The target is UDP-3-O-[3-hydroxymyristoyl] glucosamine N-acyltransferase from Enterobacterales.

Target sequence: MPSIRLADLAQQLDAELHGDGDIVITGVASMQSAQTGHITFMVNPKYREHLGLCQASAVVMTQDDLPFAKSAALVVKNPT

Starting nanobody, numbered sequentially along the chain: QVKLEESGGGLVQAGGSLRLSCAASGRLGSDGIEGWFRQTPGKERELVAAIFWPVDRFHYADSVKGRFTISRDNAKSTVYLQMNSLKPEDTAVYYCAAVPMGLNDLYWGPGTQVTVSS

A model of the two together, with the target as the first chain:
């Protein structure tokens, strides 16, 4: 099964990495479905408090979301 | 400089099908992360389907598994969502989204309305 190190993924996306760059990502899932090896998206500030329940290995989020992160994060900007 | 634009929405009867398209303008032909989200009034956007290009993986929300298929035509820089066996519960504004390689941004289209009547 193909995989990518979180640090390499961050470099490819030109995203800011917060957390362990050696984490291995094997797929994507919703916040509710994500498990170890999954990346997910935090697309709604209302779900910031749910980050503590999310089992994803990493979350794509914005700078404003970062203080709520409980896992590794890839920080990107919202589209204008 | 990337813009996403959805098309293919509309009114359809339950049990019907629609194919949504998300065309990227500019230099989006990347292997980043692409997906479809939907939003109903009074609720938050939810992930419907995603392509995670770095490892060639797909994800579908449980509510659409077996009915929806996400795909991409790389030559046209277009992502599709084939929606079959539509239900009234699928009524929503559908948005495409992308995190392209090298652009450090989450891009959204303006959305397209899908209305499924009973």
């Amino acid at each position: 099964m193909p995989s990518i190190r979180l640090a390499d993924l961050a470099q490819q996306l030109d995203a800011e990495l917060h957390g362990d760059g050696d984490i291995v990502i094997t797929g994507v899932a919703s916040m509710q479905s994500a498990q170890t090896g999954h990346i997910t998206f935090m697309v709604n500030p209302k779900y910031r408090e749910h980050l503590g329940l999310c089992q994803a290995s990493a979350v794509v989020m914005t700078q404003d979301d970062l203080p709520f992160a409980k896992s590794a994060a890839l920080v990107v900007k919202n589209p204008t | 400089q990337v813009k996403l634009e959805e098309s293919g929405g509309g009114l359809v009867q339950a049990g019907g099908s629609l194919r949504l398209s998300c065309a990227a303008s500019g230099r989006l032909g990347s292997d980043g992360i692409e997906g479809w989200f939907r939003q109903t009034p009074g609720k938050e956007r939810e992930l419907v389907a995603a392509i995670f290009w770095p490892v060639d993986r797909f994800h579908y929300a449980d509510s659409v598994k077996g009915r929806f298929t996400i795909s991409r035509d790389n030559a046209k820089s277009t992502v599709y969502l084939q929606m079959n066996s539509l239900k009234p519960e699928d009524t929503a504004v559908y948005y495409c989204a992308a995190v392209p390689m090298g652009l450090n941004d989450l891009y959204w289209g303006p959305g397209t309305q899908v209305t499924v009547s009973s």

All structures and binding outcomes described here are computed predictions, not experimental measurements.

## Step 1: D105->N/Y107->M

The CDR3 replacements D105->N/Y107->M give lower predicted affinity than the parent, the best design so far. In the parent, D105 lies against target K77 and hydrogen-bonds to the backbone of target N78, while Y107 rests on target P79. The variant cannot be placed reliably, so its contacts are unknown and neither replacement can be singled out.

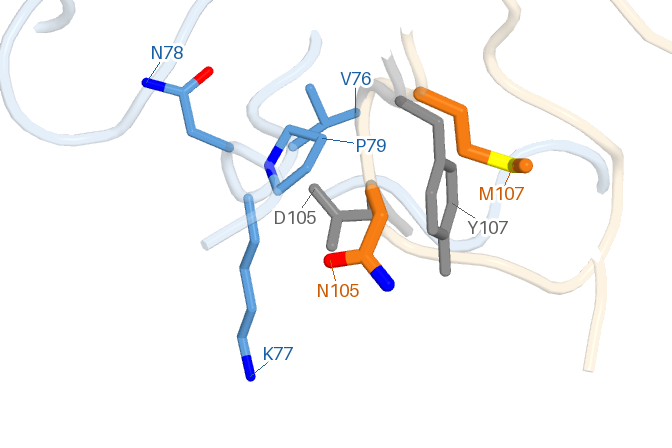
D105->N/Y107->M near target K77, N78 and P79, with old side chains in gray, new ones in orange and target residues in blue. Only one of the repeated predictions is pictured each time, with dashes for its possible hydrogen bonds; the text follows the consensus of the predictions, so the two can differ.

## Step 2: L103->Y/Y107->H

With L103->Y/Y107->H in CDR3, predicted affinity decreases. The parent's L103 only grazes target L13 and D14, and the variant has no dependable binding geometry. A bulkier ring at 103 may fit poorly, or the more polar histidine may cover target P79 less well than tyrosine. The parent is retained.

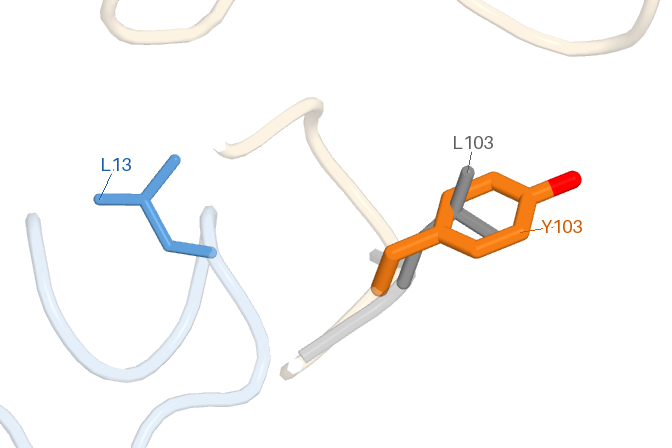
L103->Y beside target L13.

## Step 3: V55->L/M101->R

V55->L/M101->R is predicted to strengthen binding, and both replacements are carried forward. In CDR2, L55 meets the same target loop residues as valine: P2, S3, I4 and T26. In CDR3, methionine's contact with target Q12 gives way to arginine's light touch on Q12 and L13. The binder's E44 loses its hydrogen bond to target N44. Leucine may fill its site better, but the contacts do not clearly explain the gain.

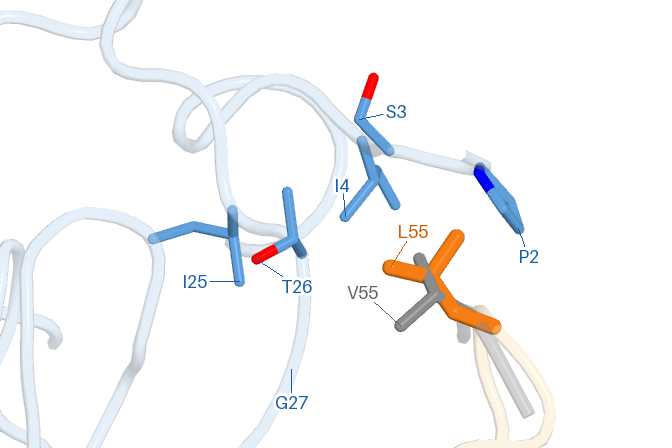
V55->L among target P2, S3, I4 and T26.

## Step 4: N104->G

Predicted affinity is much higher with N104->G, which becomes the parent. This CDR3 residue keeps its backbone hydrogen bonds to target L13 and K77 but gives up side-chain contact with target D14. Its neighbor L103 gains a backbone hydrogen bond to target L13. Glycine, with no side chain and more backbone freedom, probably lets the loop settle closer to the target.

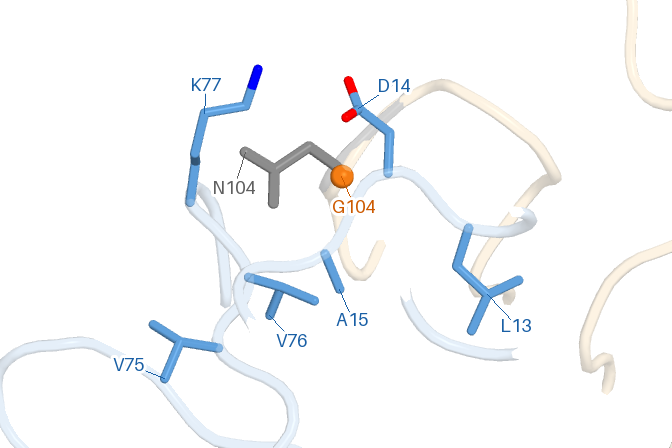
N104->G near target L13, D14 and K77.

## Step 5: R101->D/Y107->N

R101->D/Y107->N is predicted to weaken binding greatly. In this parent, R101 lies against target Q12, while Y107 makes no persistent target contact. No reliable complex emerges for the variant. A short acidic residue at 101 may be unfavorable near target D14, or the ring at 107 may support CDR3 itself. Neither replacement is kept.

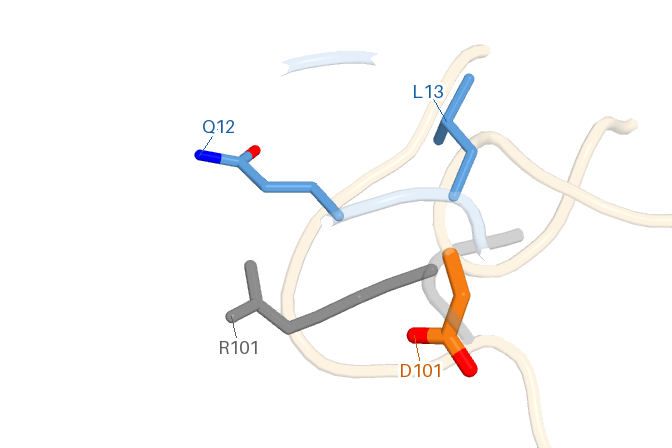
R101->D near target Q12 and L13, with the variant superimposed on the parent's pose.

## Step 6: G104->M

Predicted affinity decreases sharply with G104->M, and glycine stays. The parent's G104 bonds through its backbone to target L13 and K77, whereas the methionine variant has no trustworthy placement. A long side chain probably cannot be accommodated where the two backbones approach so closely.

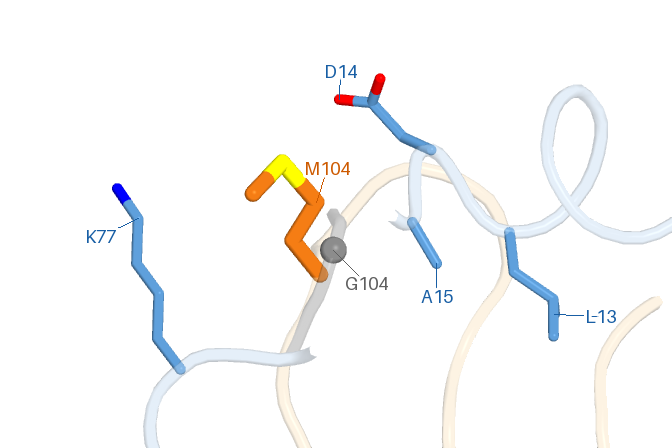
G104->M near target L13, D14, A15 and K77.

## Step 7: A50->F/L55->Y

The CDR2 pair A50->F/L55->Y has much lower predicted affinity and is discarded. In the parent, A50 sits against target V28, and L55 against target P2, S3, I4 and T26. The variant's position on the target is uncertain. Either aromatic ring could crowd a surface already fitted by a smaller aliphatic group.

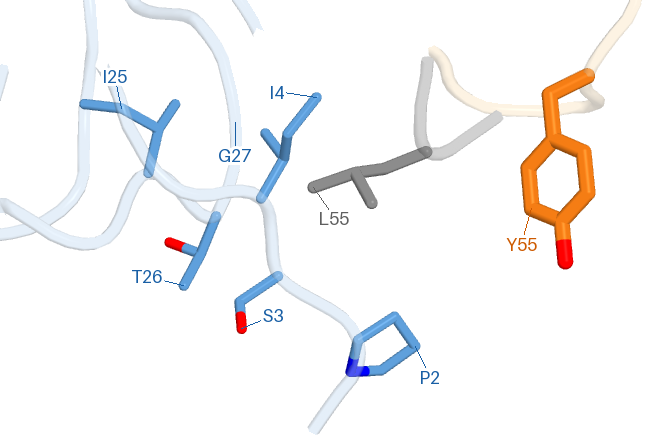
L55->Y near target P2, S3, I4 and T26, with the variant overlaid on the parent's pose.

## Step 8: W53->S/R57->T

Predicted affinity increases with W53->S/R57->T, making this CDR2 variant the parent. Neither tryptophan nor serine at 53 consistently contacts the target, and threonine preserves arginine's hydrogen bond to the backbone of target T26. The binder's F52 gains contact with T26 and its E44 hydrogen-bonds to target Y47, while L55 loses target I4. Smaller neighbors may help F52 settle, although the individual contributions are unresolved.

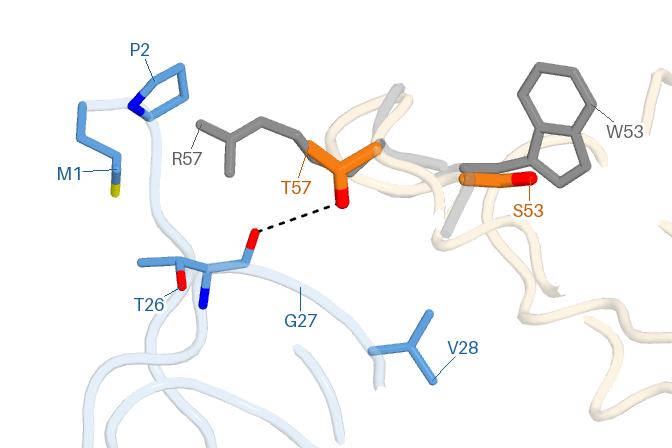
W53->S/R57->T with target M1, P2, T26, G27 and V28.

## Step 9: G104->H

G104->H is predicted to weaken binding substantially. Histidine retains the backbone bonds to target L13 and K77, hydrogen-bonds to target D14, and lies against D14 and K77. The binder's R45 also gains a backbone hydrogen bond to target N44. However, L103 loses its backbone bond to target L13, suggesting that close seating of the loop matters more than the added contacts. The parent stands.

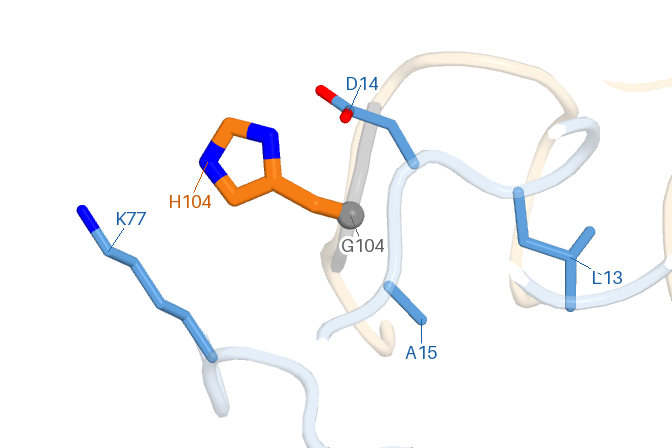
G104->H beside target L13, D14 and K77.

## Step 10: R101->H/L106->Y

For R101->H/L106->Y, predicted affinity is far lower. Both parent residues make only marginal contacts, R101 with target Q12 and L13, and L106 with target F41, V76, K77 and P79. The variant cannot be positioned with confidence and is dropped. Tyrosine may be too large or polar for the mostly hydrophobic site at 106, though histidine could also contribute.

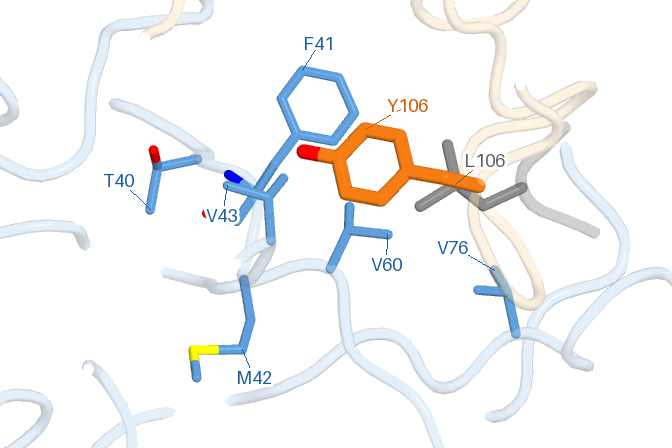
L106->Y near target F41, V43 and V76, with the variant superimposed on the parent's pose.

## Step 11: F52->H/R101->H

Predicted affinity decreases markedly with F52->H/R101->H, so the parent is unchanged. In CDR2, F52 covers a largely hydrophobic target patch formed by I4, L9, I25, T26, G27, V28 and I39. The smaller, polar histidine reaches only L9, G27 and V28.

The binder's H101 contacts target Q12 and hydrogen-bonds to its backbone, L55 picks up target I4 and I25, and E44 trades its bond to target Y47 for a salt bridge with target K46. Poorer burial at 52 is a plausible cause, but H101, also present in step 10, cannot be excluded.

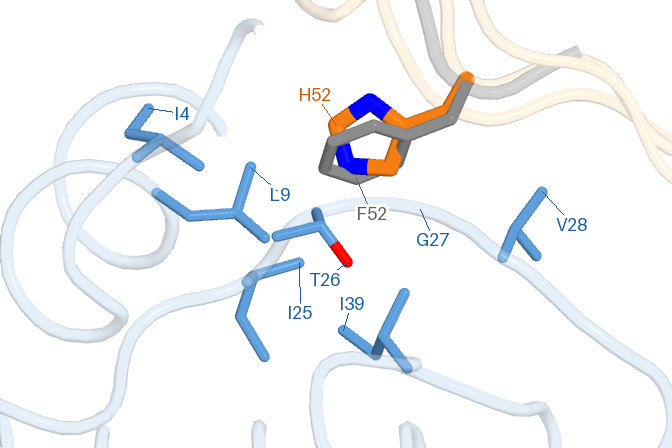
F52->H among target I4, L9, I25, V28 and I39.

## Step 12: G104->N

Restoring asparagine with G104->N gives much lower predicted affinity, and glycine is retained. Contact with target D14 returns, and the backbone bonds to target L13 and K77 persist. The binder's E44 gains a salt bridge with target K46, but F52 loses target T26 and L103 again loses its bond to target L13. This mirrors step 4 and supports the inference that a side chain at 104 hinders backbone pairing.

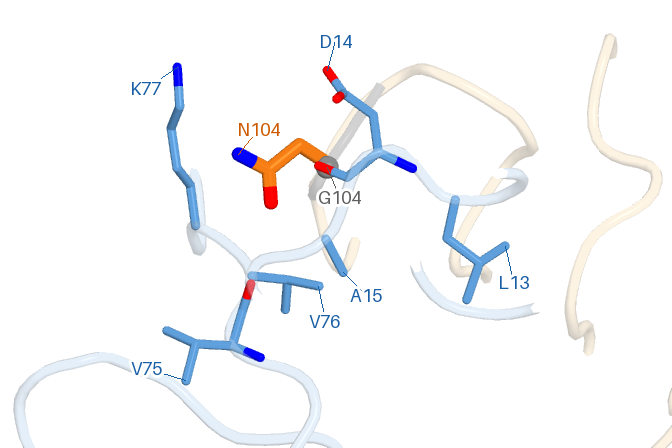
G104->N near target L13, D14 and K77.

## Step 13: T57->P/L106->I

T57->P/L106->I is predicted to weaken binding considerably and is not adopted. Proline cannot donate a hydrogen bond; it loses threonine's bond to target T26 and only skims T26 and G27. The binder's F52 also loses T26, while L55 regains target I4. Isoleucine at 106 makes firmer contact with target F41, V76 and N78 and a backbone bond to K77. Disruption of CDR2 may outweigh these gains, but neither replacement is tested alone.

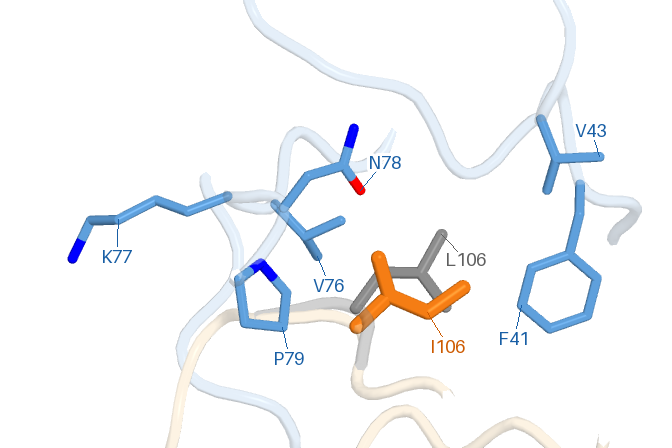
L106->I near target F41, V76, K77 and N78.

## Step 14: D31->E/I33->G

In CDR1, D31->E/I33->G produces a large decrease in predicted affinity. The parent's D31 has no lasting target contact, whereas I33 rests against target F41. The variant yields no credible arrangement and is set aside. Removing the hydrophobic side chain at 33 is the likelier cause, although the pair does not establish this.

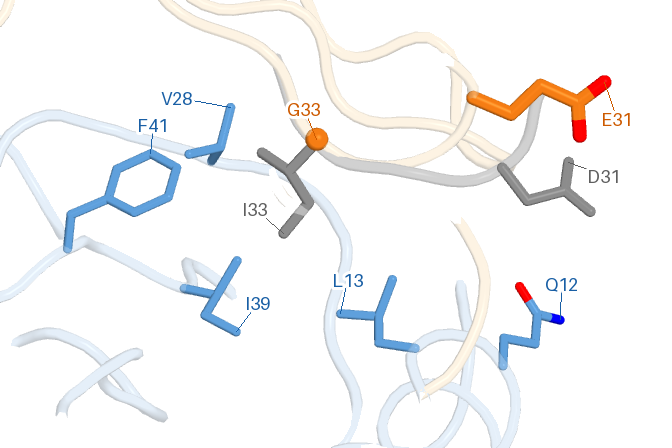
D31->E/I33->G near target V28, I39 and F41, with the variant overlaid on the parent's pose.

## Step 15: P100->N

Predicted affinity is much lower with P100->N, so proline remains. Either residue only brushes target L13. The binder's W108 gains contact with target P79 and T80, and E44 forms a salt bridge with target K46, but L103 loses its backbone bond to target L13. Proline's rigid ring probably holds CDR3 in a shape that permits this bond.

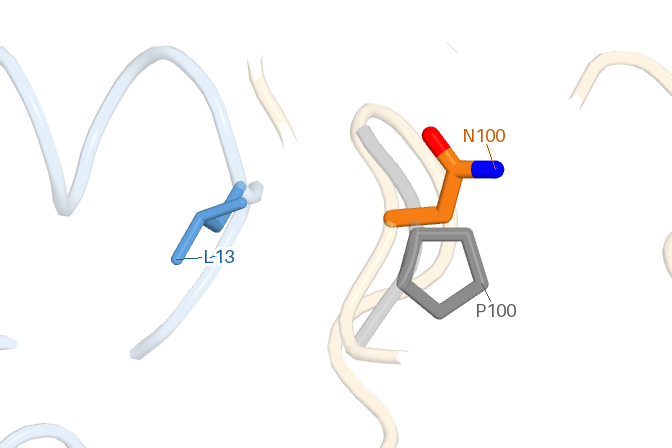
P100->N beside target L13.

## Step 16: D105->A

D105->A is predicted to strengthen binding and is kept. Aspartate lies against target K77 without forming a salt bridge, while alanine maintains that contact and adds target P79. A methyl group may suit the proline ring and lysine's aliphatic stem better than a charged group does. The binder's E44 also exchanges its bond to target Y47 for a salt bridge with target K46, but that bridge appears in unsuccessful variants too.

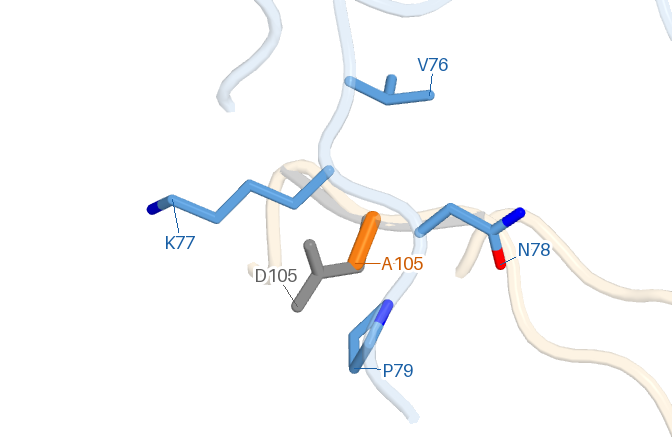
D105->A near target K77, N78 and P79.

## Resulting design and target preferences

The best design carries W53->S/V55->L/R57->T/M101->R/N104->G/D105->A. Its predicted affinity is much higher than that of the starting nanobody, and its interface is modelled with confidence.

Final sequence: QVKLEESGGGLVQAGGSLRLSCAASGRLGSDGIEGWFRQTPGKERELVAAIFSPLDTFHYADSVKGRFTISRDNAKSTVYLQMNSLKPEDTAVYYCAAVPRGLGALYWGPGTQVTVSS

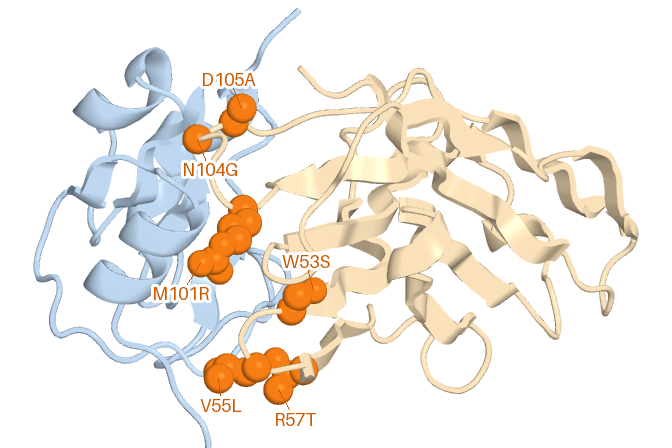
The final complex, with the target in pale blue, the binder in pale orange and side chains that differ from the start as orange spheres.

The predictions favor a CDR3 that pairs closely with the target's backbone: binder G102 with Q12, L103 with L13, G104 with L13 and K77, and L106 with K77. The best-supported choices, each tested alone, are glycine at 104, proline at 100 and a small nonpolar alanine at 105. Asparagine, histidine and methionine at 104 are all strongly disfavored, even where they add contacts.

Elsewhere, the predictions favor hydrophobic coverage, on evidence from paired replacements. Binder F52 fills the patch around target L9, I25, V28 and I39, flanked by a small A50 and an aliphatic L55, while I33 covers target F41. Serine at 53 and threonine at 57 are favored together, as are L55 and R101, and Y107 on target P79 is best retained. Untested contacts complete the interface: binder F37 and W108 with target V43, H59 with target V28 through S30, and E44 with target K46.

The models argue against a polar ring at 52, added bulk at 50 and 55 together, and pairs that put proline at 57, glycine at 33 or tyrosine at 103 or 106. Above all, they disfavor changes that cost L103 its backbone bond to target L13.